# Interface mutations in a minibinder against polynucleotide kinase

The starting design was a helical minibinder of 64 residues, modelled against polynucleotide kinase. All structures and binding changes described here were computed, and none was measured in the laboratory.

Target sequence: MQAMSKIILCRGIQGSGKTTWAKQWVLEDPEHRVRFNNDDIRNMLGKYWVPSREHLVSDIKKDFIVSAMEFGYDIVVDNMNFNPKEIEYYENLVDSTLGYMNCYSLEYKDFFIPLEVCIERDSKRENPIGEEVIRKTYERYKSIIENV

Starting design: MLEEYLKLDPEKLTPAERLGRELAEELLDSFLDSNSNEEEYEEFVEWADREIEEVLRDYEESQQ

The predicted pose of the binder on its target:
Amino acid sequence: MQAMSKIILCRGIQGSGKTTWAKQWVLEDPEHRVRFNNDDIRNMLGKYWVPSREHLVSDIKKDFIVSAMEFGYDIVVDNMNFNPKEIEYYENLVDSTLGYMNCYSLEYKDFFIPLEVCIERDSKRENPIGEEVIRKTYERYKSIIENV
Amino acid sequence: MLEEYLKLDPEKLTPAERLGRELAEELLDSFLDSNSNEEEYEEFVEWADREIEEVLRDYEESQQ
Repeated sequence: MQAMSKIILCRGIQGSGKTTWAKQWVLEDPEHRVRFNNDDIRNMLGKYWVPSREHLVSDIKKDFIVSAMEFGYDIVVDNMNFNPKEIEYYENLVDSTLGYMNCYSLEYKDFFIPLEVCIERDSKRENPIGEEVIRKTYERYKSIIENV
Repeated sequence: MLEEYLKLDPEKLTPAERLGRELAEELLDSFLDSNSNEEEYEEFVEWADREIEEVLRDYEESQQ
């Protein structure tokens, strides 16, 4: 009997609610669900933002995903996941599992909340990101966000 | 340097400009996939400019 598990890719800009949703989703079945998040790895490694170290964060993500798949966990990737090369990686990864005991599918969970709501939520944080960065993020990905 | 590569017209790129733009986009996507603020963006840009310059210098040397 072949089990079907899934990888869920969250997509959304800062302030869109991805992390809140992803954490709750895991808590609904923590024995079979795991969450990955780049920010948690950045903090685990010591200093949060070290640009030259981002290759290591990406490699750790890939190792985490493969290991979790070997145990048959459902996985939520709580990152922005707008980069087409990263989407291709996940597509190829789940496709490689067809016909095996732990077969995987790929799903999206989109958090395309109005930009001004994301900015307002951010302004109430203890350490706000700031409107300029959030707008830059929206402008970068708006062709994806607005075509849903 | 990073921001300049991001503004290039994608239909008129030399091979070196294409490499620089692709790297700039990859680096920007990594920064945006974080909770970093504007001050950290400025630090990132300074680092990214040096990274792009180094990669392009290595590319040009490989073409000789």

The binder met the target through its second helix, its third helix and the loop between them. On helix 2, Glu25 and Asp29 formed salt bridges with target Arg140, while Leu32 lay against target Thr137, Arg140 and Tyr141. Loop residues Asp33 and Asn35 made hydrogen bonds to target Asp39, Arg42, Tyr48 and Met80. On helix 3, Phe44 and Trp47 covered target Trp49, Pro51 and Ser52. Each mutant was built from and compared with the best design at that point, termed the parent.

## 1. Phe44→Leu

When introduced into this binder, Phe44→Leu was predicted to improve binding. On helix 3, the phenylalanine had touched target Trp49 and Pro51, whereas leucine touched only Trp49. Nearby, the backbone of binder Glu40 gained a hydrogen bond to that tryptophan, so the smaller side chain may have let the helix settle against it. This mutant became the parent.

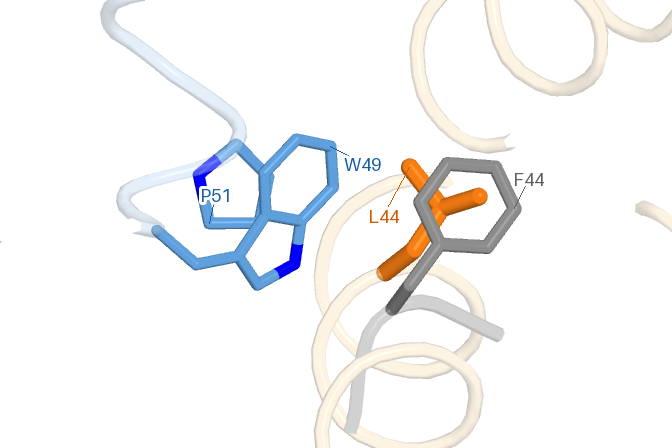
Phe44→Leu beside target Trp49 and Pro51, with the old side chain in gray, the new one in orange and target residues in blue. Each close-up shows one of several predicted models, with close polar atoms joined by dashes; only those that persist from model to model count as bonds in the text.

## 2. Glu26→Ile/Leu32→Trp/Glu38→Trp

Glu26→Ile/Leu32→Trp/Glu38→Trp was classed by the prediction as strongly affinity-reducing. Ile26 found no stable partner, while Trp38 lay against target Val133 and Lys136. Trp32 lacked the leucine's contact with target Tyr141 and its backbone hydrogen bond to target Gln14. Binder Glu25 and Asp29 also lost their salt bridges to target Arg140, suggesting that the added bulk displaced helix 2.

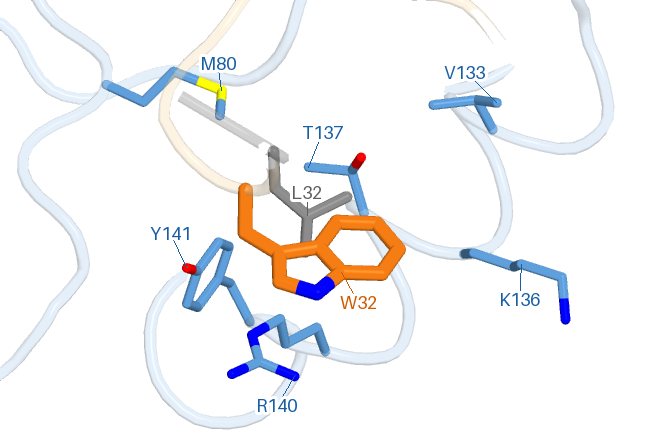
Leu32→Trp among target Met80, Val133, Lys136, Thr137, Arg140 and Tyr141.

## 3. Asn35→Ala

For Asn35→Ala, the modelled effect was a large impairment. In the parent, this loop asparagine had hydrogen-bonded to target Asp39 and Arg125, touched target Ile129 and bonded through its backbone to target Tyr48. The alanine mutant could not be placed reliably on the target. Since alanine has no amide and little reach, the asparagine side chain probably helped anchor the loop.

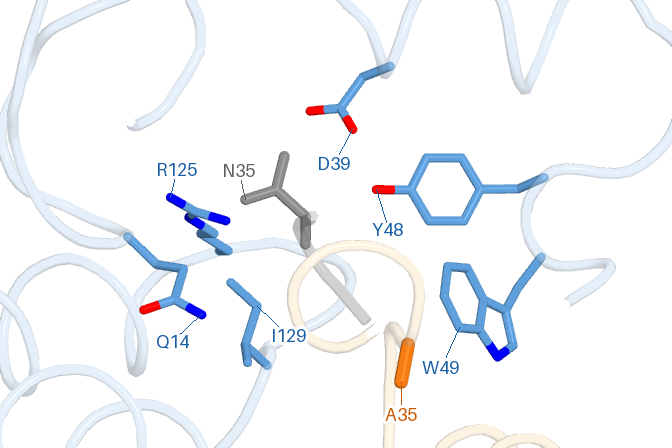
Asn35→Ala, laid onto the parent's pose, near target Gln14, Asp39, Tyr48, Trp49, Arg125 and Ile129.

## 4. Ser36→Ile

With Ser36→Ile present, the binder's hold was expected to loosen sharply. The loop serine had only grazed the target, and isoleucine made contact with target Trp49. However, binder Glu25 lost its salt bridge to target Arg140, and binder Ser30 lost its backbone hydrogen bond to target Arg42. A bulky, branched residue here may have shifted the adjoining helix.

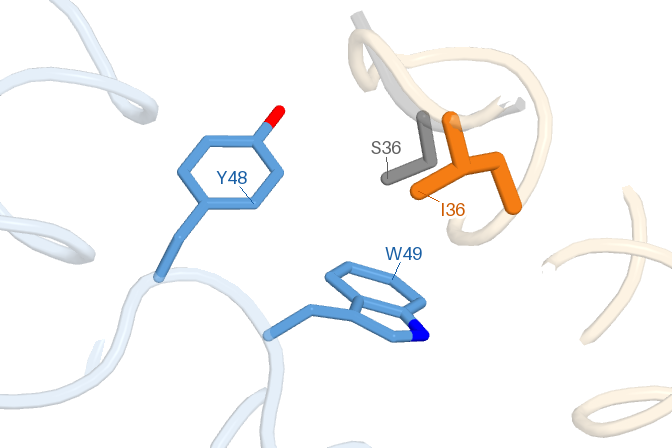
Ser36→Ile beside target Tyr48 and Trp49.

## 5. Asp29→Thr/Glu40→Leu

Introducing Asp29→Thr/Glu40→Leu was predicted to impair binding severely. On helix 3, Leu40 kept the backbone bond to target Trp49 and added contact with target Tyr48. On helix 2, Thr29 touched target Asn83 and hydrogen-bonded to target Arg140, but the aspartate's salt bridge and its bond to target Tyr141 were gone. The lost charge was a plausible cause, although this pair did not isolate it.

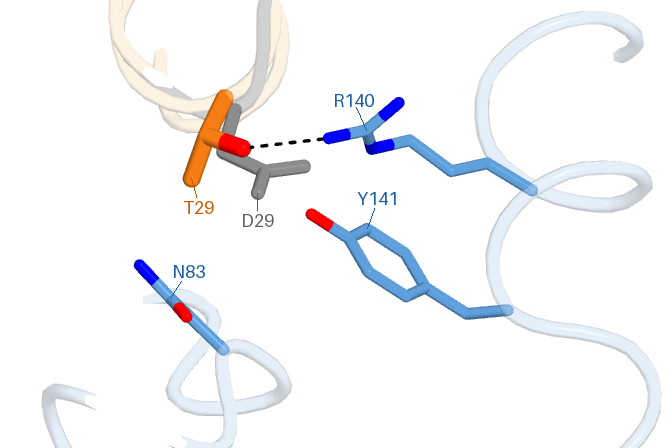
Asp29→Thr with target Asn83, Arg140 and Tyr141.

## 6. Glu25→Asp/Glu26→Phe/Leu28→Tyr

The computed verdict on Glu25→Asp/Glu26→Phe/Leu28→Tyr was affinity-enhancing. Asp25 preserved the salt bridge to target Arg140, while two helix 2 positions that had hardly reached the target became engaged. Phe26 lay across target Glu54, His55 and Ser58, and Tyr28 rested against target Arg140, a partner well suited to an aromatic ring. Binder Asp29 also gained a hydrogen bond to target Asn83. No mutation could be credited individually, and all three were carried into the new parent.

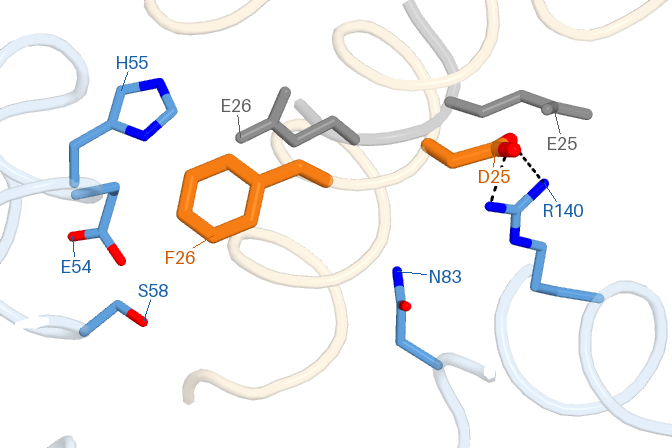
Glu26→Phe and Glu25→Asp with target Glu54, His55, Ser58, Asn83 and Arg140.

## 7. Ser34→Tyr/Asn35→Tyr

Ser34→Tyr/Asn35→Tyr amounted to a probable large impairment in the model. Tyr34 extended the serine's contact with target Tyr48 to target Trp49. Tyr35 lay against target Val133 and Lys136, abandoning the asparagine's hydrogen bonds to target Asp39, Arg125 and Tyr48. Binder Asp33 also lost its backbone bond to target Arg42. The rings apparently could not fit without rearranging the loop's polar contacts.

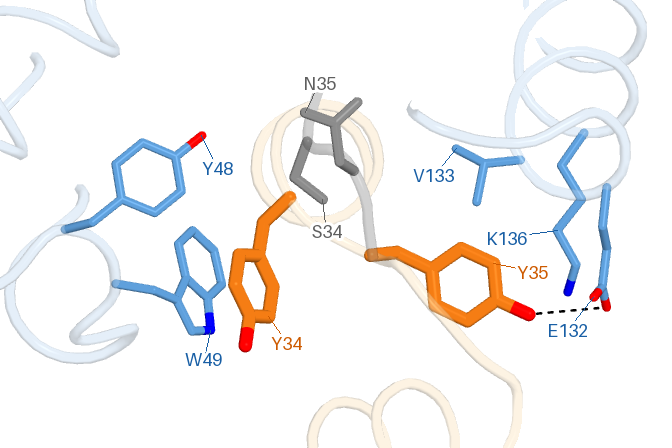
Ser34→Tyr/Asn35→Tyr, with the parent laid onto the new pose, near target Tyr48, Trp49, Glu132, Val133 and Lys136.

## 8. Phe31→Tyr/Ser36→Ala

The binder's grip was predicted to tighten when it carried Phe31→Tyr/Ser36→Ala. Tyr31, on helix 2, stayed against target Trp49 but no longer reached target Val133. Ala36 also met Trp49, which the serine had only brushed. Binder Asn35 gained contact with target Tyr48 while losing its hydrogen bond to target Asp39. A methyl group may have suited the tryptophan surface without crowding the loop, though the mutations were not tested separately. Both were kept in the next parent.

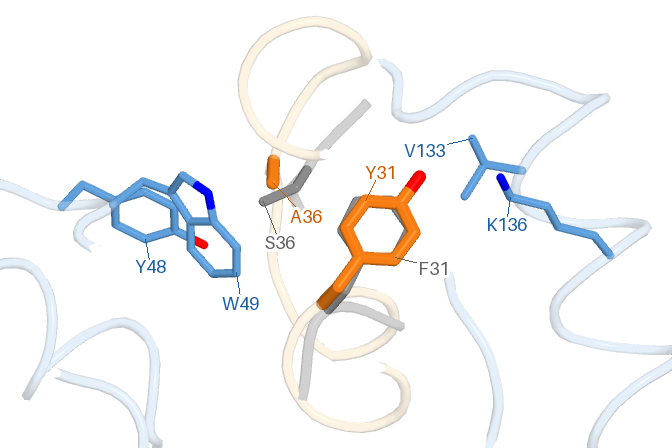
Phe31→Tyr/Ser36→Ala near target Tyr48, Trp49, Val133 and Lys136.

## 9. Ser30→Tyr/Tyr31→Met

In this binder, Ser30→Tyr/Tyr31→Met was predicted to weaken binding greatly. Tyr30 kept the serine's contacts and added hydrogen bonds to target Ser58, Lys61 and Glu86. Met31, however, made no lasting contact in place of the ring against target Trp49, and binder Glu40 lost its backbone bond to that residue. The new polar contacts apparently did not offset the losses around the tryptophan.

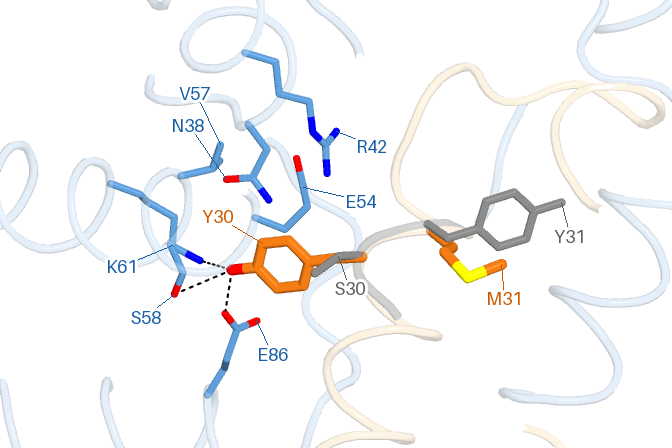
Ser30→Tyr/Tyr31→Met with target Asn38, Arg42, Glu54, Val57, Ser58, Lys61 and Glu86.

## 10. Asp29→Asn/Leu44→Phe/Glu51→Asp

Asp29→Asn/Leu44→Phe/Glu51→Asp was computed to be strongly affinity-reducing. Asn29 hydrogen-bonded to target Arg140 and Tyr141 but, being neutral, could not form the salt bridge. On helix 3, Asp51 retained the bond to target His55, and Phe44 touched target Trp49 and Pro51, as leucine did in this parent. The backbone bond from binder Glu40 to target Trp49 disappeared, mirroring mutant 1. Both the lost charge and the restored phenylalanine may have contributed.

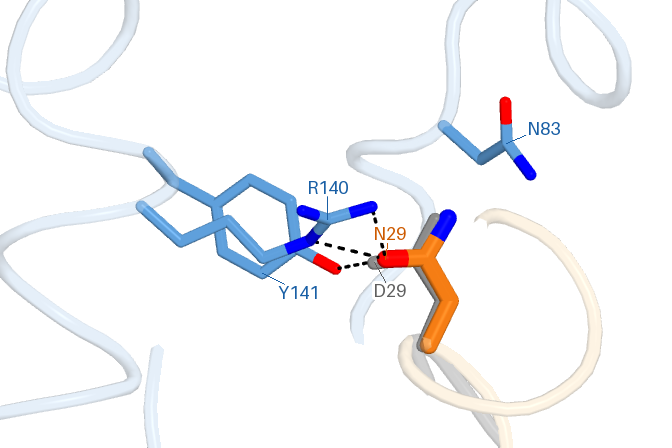
Asp29→Asn with target Asn83, Arg140 and Tyr141.

## 11. Ala36→Asn

For Ala36→Asn, the prediction indicated a probable impairment. Asparagine touched target Trp49, as alanine had, but made no hydrogen bond there. Binder Asn35 lost contact with target Tyr48, and binder Leu44 with target Pro51. Together with the isoleucine result, this suggested that position 36 had room only for a small side chain.

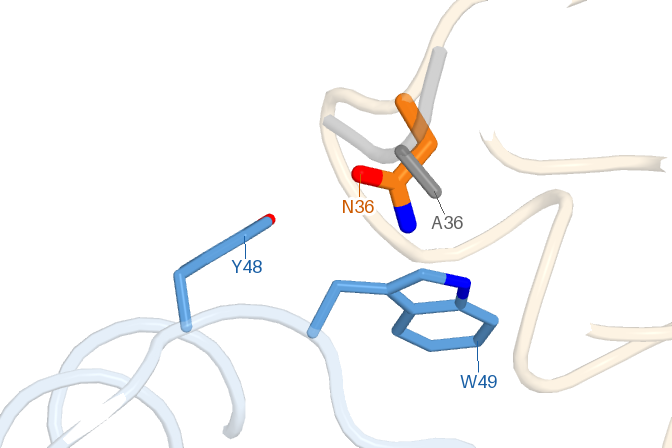
Ala36→Asn beside target Tyr48 and Trp49.

## 12. Leu27→Ile/Leu32→Ser/Asp33→Tyr

With Leu27→Ile/Leu32→Ser/Asp33→Tyr, the hold on the target was expected to slacken drastically. No dependable binding arrangement emerged, so new contacts could not be assigned. Leu27 had been marginal to the interface, but Leu32 had rested on target Thr137 and Tyr141, and Asp33 had fitted against target Asn79 and Met80, bonding to the latter's backbone. Shrinking the leucine while enlarging its neighbour probably disrupted the junction of helix and loop.

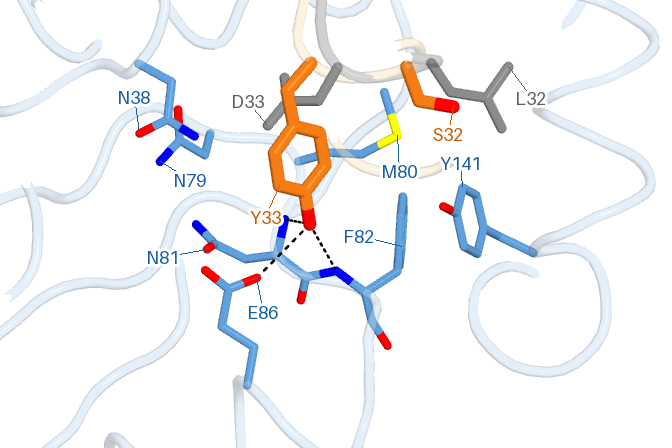
Asp33→Tyr and Leu32→Ser near target Asn38, Asn79, Met80, Asn81, Phe82, Glu86 and Tyr141.

## 13. Asp29→Thr

When introduced alone, Asp29→Thr was predicted to impair binding severely. Threonine kept a hydrogen bond to target Tyr141 but lost the salt bridge to target Arg140 and the bond to target Asn83. Binder Tyr31 and Leu32 also lost contact with target Trp49 and Tyr141, respectively. This isolated a mutation from mutant 5 and, with the asparagine variant, supported a need for a carboxylate here.

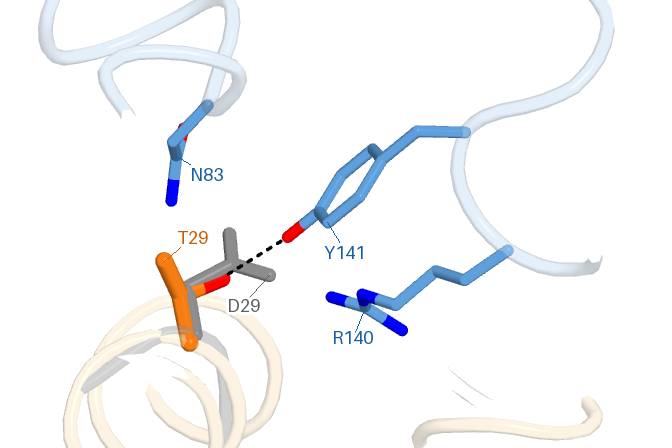
Asp29→Thr with target Asn83, Arg140 and Tyr141.

## 14. Tyr28→Val/Leu32→Phe/Ser34→Ala

The prediction marked Tyr28→Val/Leu32→Phe/Ser34→Ala as affinity-reducing. Val28 still touched target Arg140. Phe32 spread onto target Lys136 and Arg140 but lost the backbone bond to target Gln14, while Ala34 gained contact with target Arg42 and Tyr48. Binder Asp33 formed a salt bridge with target Arg42 but approached the like-charged target Asp39, and the backbone bonds from binder Ser30 and Asp33 to that arginine vanished. Broader contact seemingly came at the expense of backbone alignment.

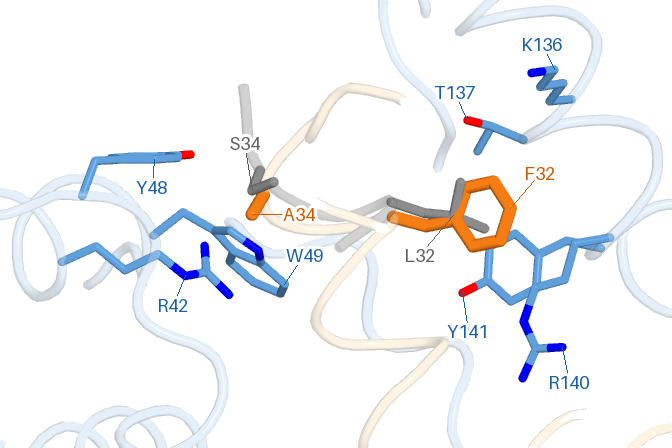
Leu32→Phe and Ser34→Ala with target Arg42, Tyr48, Trp49, Lys136, Thr137, Arg140 and Tyr141.

## 15. Phe26→Met/Leu32→Gln/Leu44→Ile

The modelled consequence of Phe26→Met/Leu32→Gln/Leu44→Ile was a large impairment. Met26 retained target His55 but not Glu54 or Ser58. Gln32 hydrogen-bonded to target Thr137 and touched target Met80, but left target Tyr141. Ile44 kept the leucine's partners. Reduced hydrophobic coverage along helix 2 was a likely explanation, though no single mutation could be blamed.

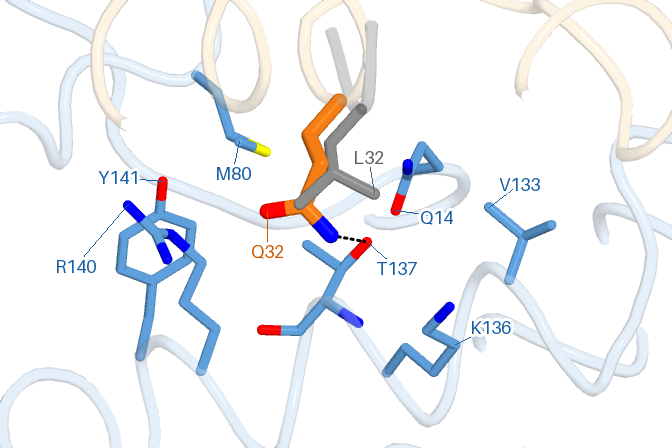
Leu32→Gln among target Gln14, Met80, Val133, Lys136, Thr137, Arg140 and Tyr141.

## 16. Leu32→Ile/Asn35→Asp/Glu51→Ile

Once Leu32→Ile/Asn35→Asp/Glu51→Ile was in place, the binder's hold was predicted to loosen. Ile32 preserved the leucine's contacts and added target Met80. Asp35 lost target Ile129 and placed a negative charge near target Asp39, while Ile51 could not replace the glutamate's hydrogen bond to target His55. Charge repulsion and the missing bond were more plausible causes than the conservative change at position 32.

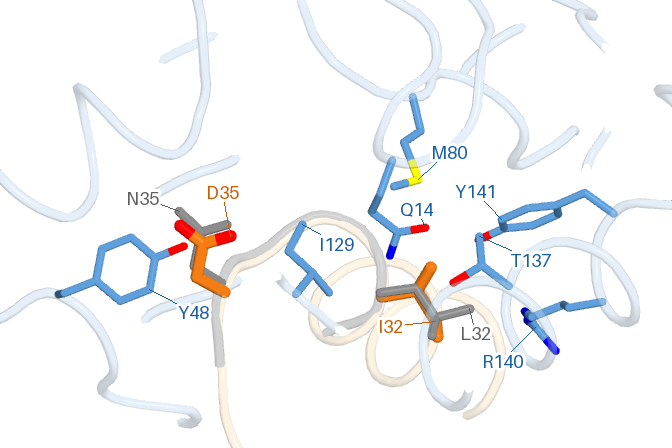
Leu32→Ile and Asn35→Asp with target Gln14, Tyr48, Met80, Ile129, Thr137, Arg140 and Tyr141.

## 17. Asp33→Val/Ala36→Ser/Leu44→Val

Introducing Asp33→Val/Ala36→Ser/Leu44→Val was expected to weaken binding greatly. Val33 still touched target Met80, but the hydrogen bonds to its backbone and to target Arg42 were lost. Ser36 met target Ile129 instead of Trp49, and the shorter Val44 did not reach target Pro51. Binder Asp29 and Leu32 also lost packing against target Tyr141, consistent with a loop disturbance spreading into helix 2.

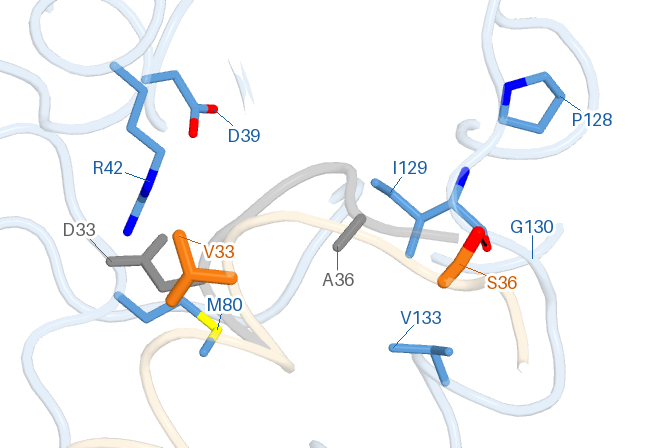
Asp33→Val and Ala36→Ser near target Asp39, Arg42, Met80, Pro128, Ile129, Gly130 and Val133.

## 18. Phe26→Tyr/Asn35→Asp/Glu40→Asp

Phe26→Tyr/Asn35→Asp/Glu40→Asp was rated affinity-reducing by the computation. Tyr26 stayed against target His55 and Ser58 and hydrogen-bonded to the backbone of target Glu54. Asp40 kept the glutamate's contacts with target Trp49. Asp35 retained the asparagine's partners but again sat near target Asp39. As in mutant 16, repulsion was a reasonable, though unisolated, explanation.

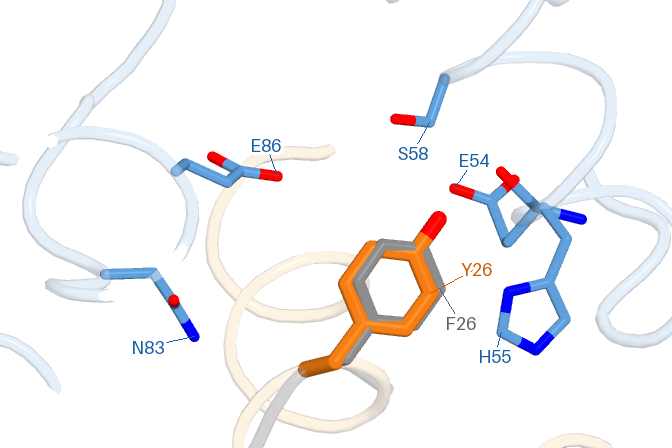
Phe26→Tyr with target Glu54, His55, Ser58, Asn83 and Glu86.

## 19. Ser34→Phe/Glu51→Lys

For Ser34→Phe/Glu51→Lys, a large impairment was the predicted result. Phe34 reached beyond target Trp49 to Arg42, Tyr48 and Glu54, while Lys51 lost the bond to target His55. Binder Tyr31 left target Trp49, and binder Ser30 and Asp33 lost their backbone bonds to target Arg42. A similar loop rearrangement had accompanied alanine at position 34 in mutant 14, so bulk alone might not account for it.

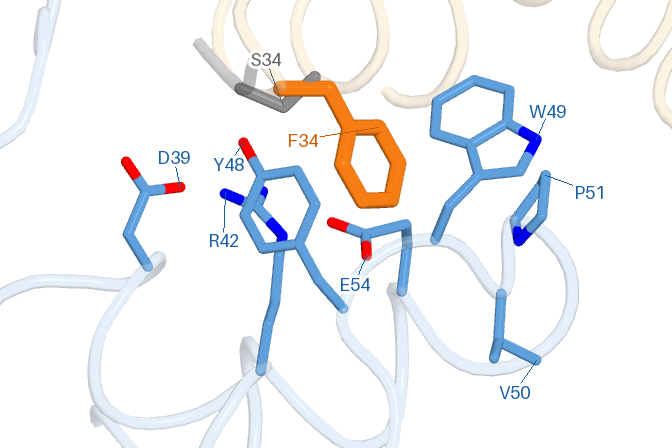
Ser34→Phe among target Asp39, Arg42, Tyr48, Trp49, Val50, Pro51 and Glu54.

## The final design and what the target favors

The best design overall was mutant 8, which carried Glu25→Asp/Glu26→Phe/Leu28→Tyr/Phe31→Tyr/Ser36→Ala/Phe44→Leu. It was predicted to bind far better than the starting design, and its interface was modelled with confidence.

Final design: MLEEYLKLDPEKLTPAERLGRELADFLYDSYLDSNANEEEYEELVEWADREIEEVLRDYEESQQ

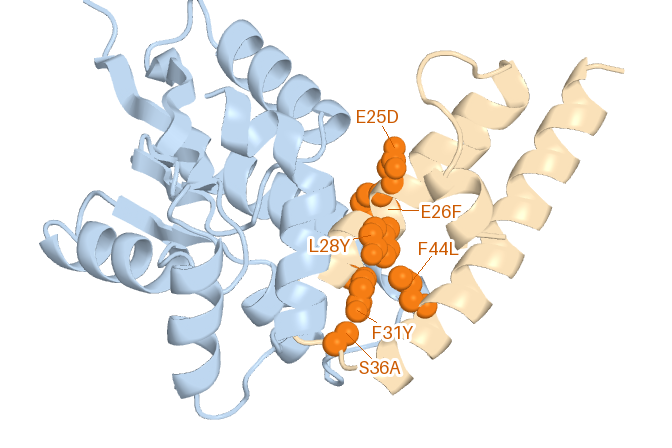
The final complex, with the target in pale blue, the binder in pale orange and side chains that differ from the start as orange spheres.

On helix 2, the predictions favored acidic residues facing target Arg140, especially binder Asp29, which also bonded to target Asn83 and Tyr141. Aromatic rings at binder positions 26 and 28 suited target His55 and Arg140, respectively, although they arrived together with Asp25. Leucine remained the preferred residue at position 32, against target Thr137 and Tyr141, but its alternatives were tested only in combinations.

In the loop, the predictions favored compact residues: Asp33 against target Asn79 and Met80, Ser34 beside target Trp49, and a neutral Asn35 by target Tyr48 and Ile129. Target Trp49 was best served by an aromatic ring at binder position 31, alanine at 36 and leucine at 44. Binder Trp47 and Glu51 completed the interface at target Pro51, Ser52 and His55.

The predictions argued against neutralizing binder position 29, truncating Asn35 or giving it a negative charge near target Asp39, and placing bulky residues in the loop. Extra contacts were generally not predicted to help when they came at the cost of the salt bridges to target Arg140 or the backbone hydrogen bonds to target Gln14, Arg42 and Trp49.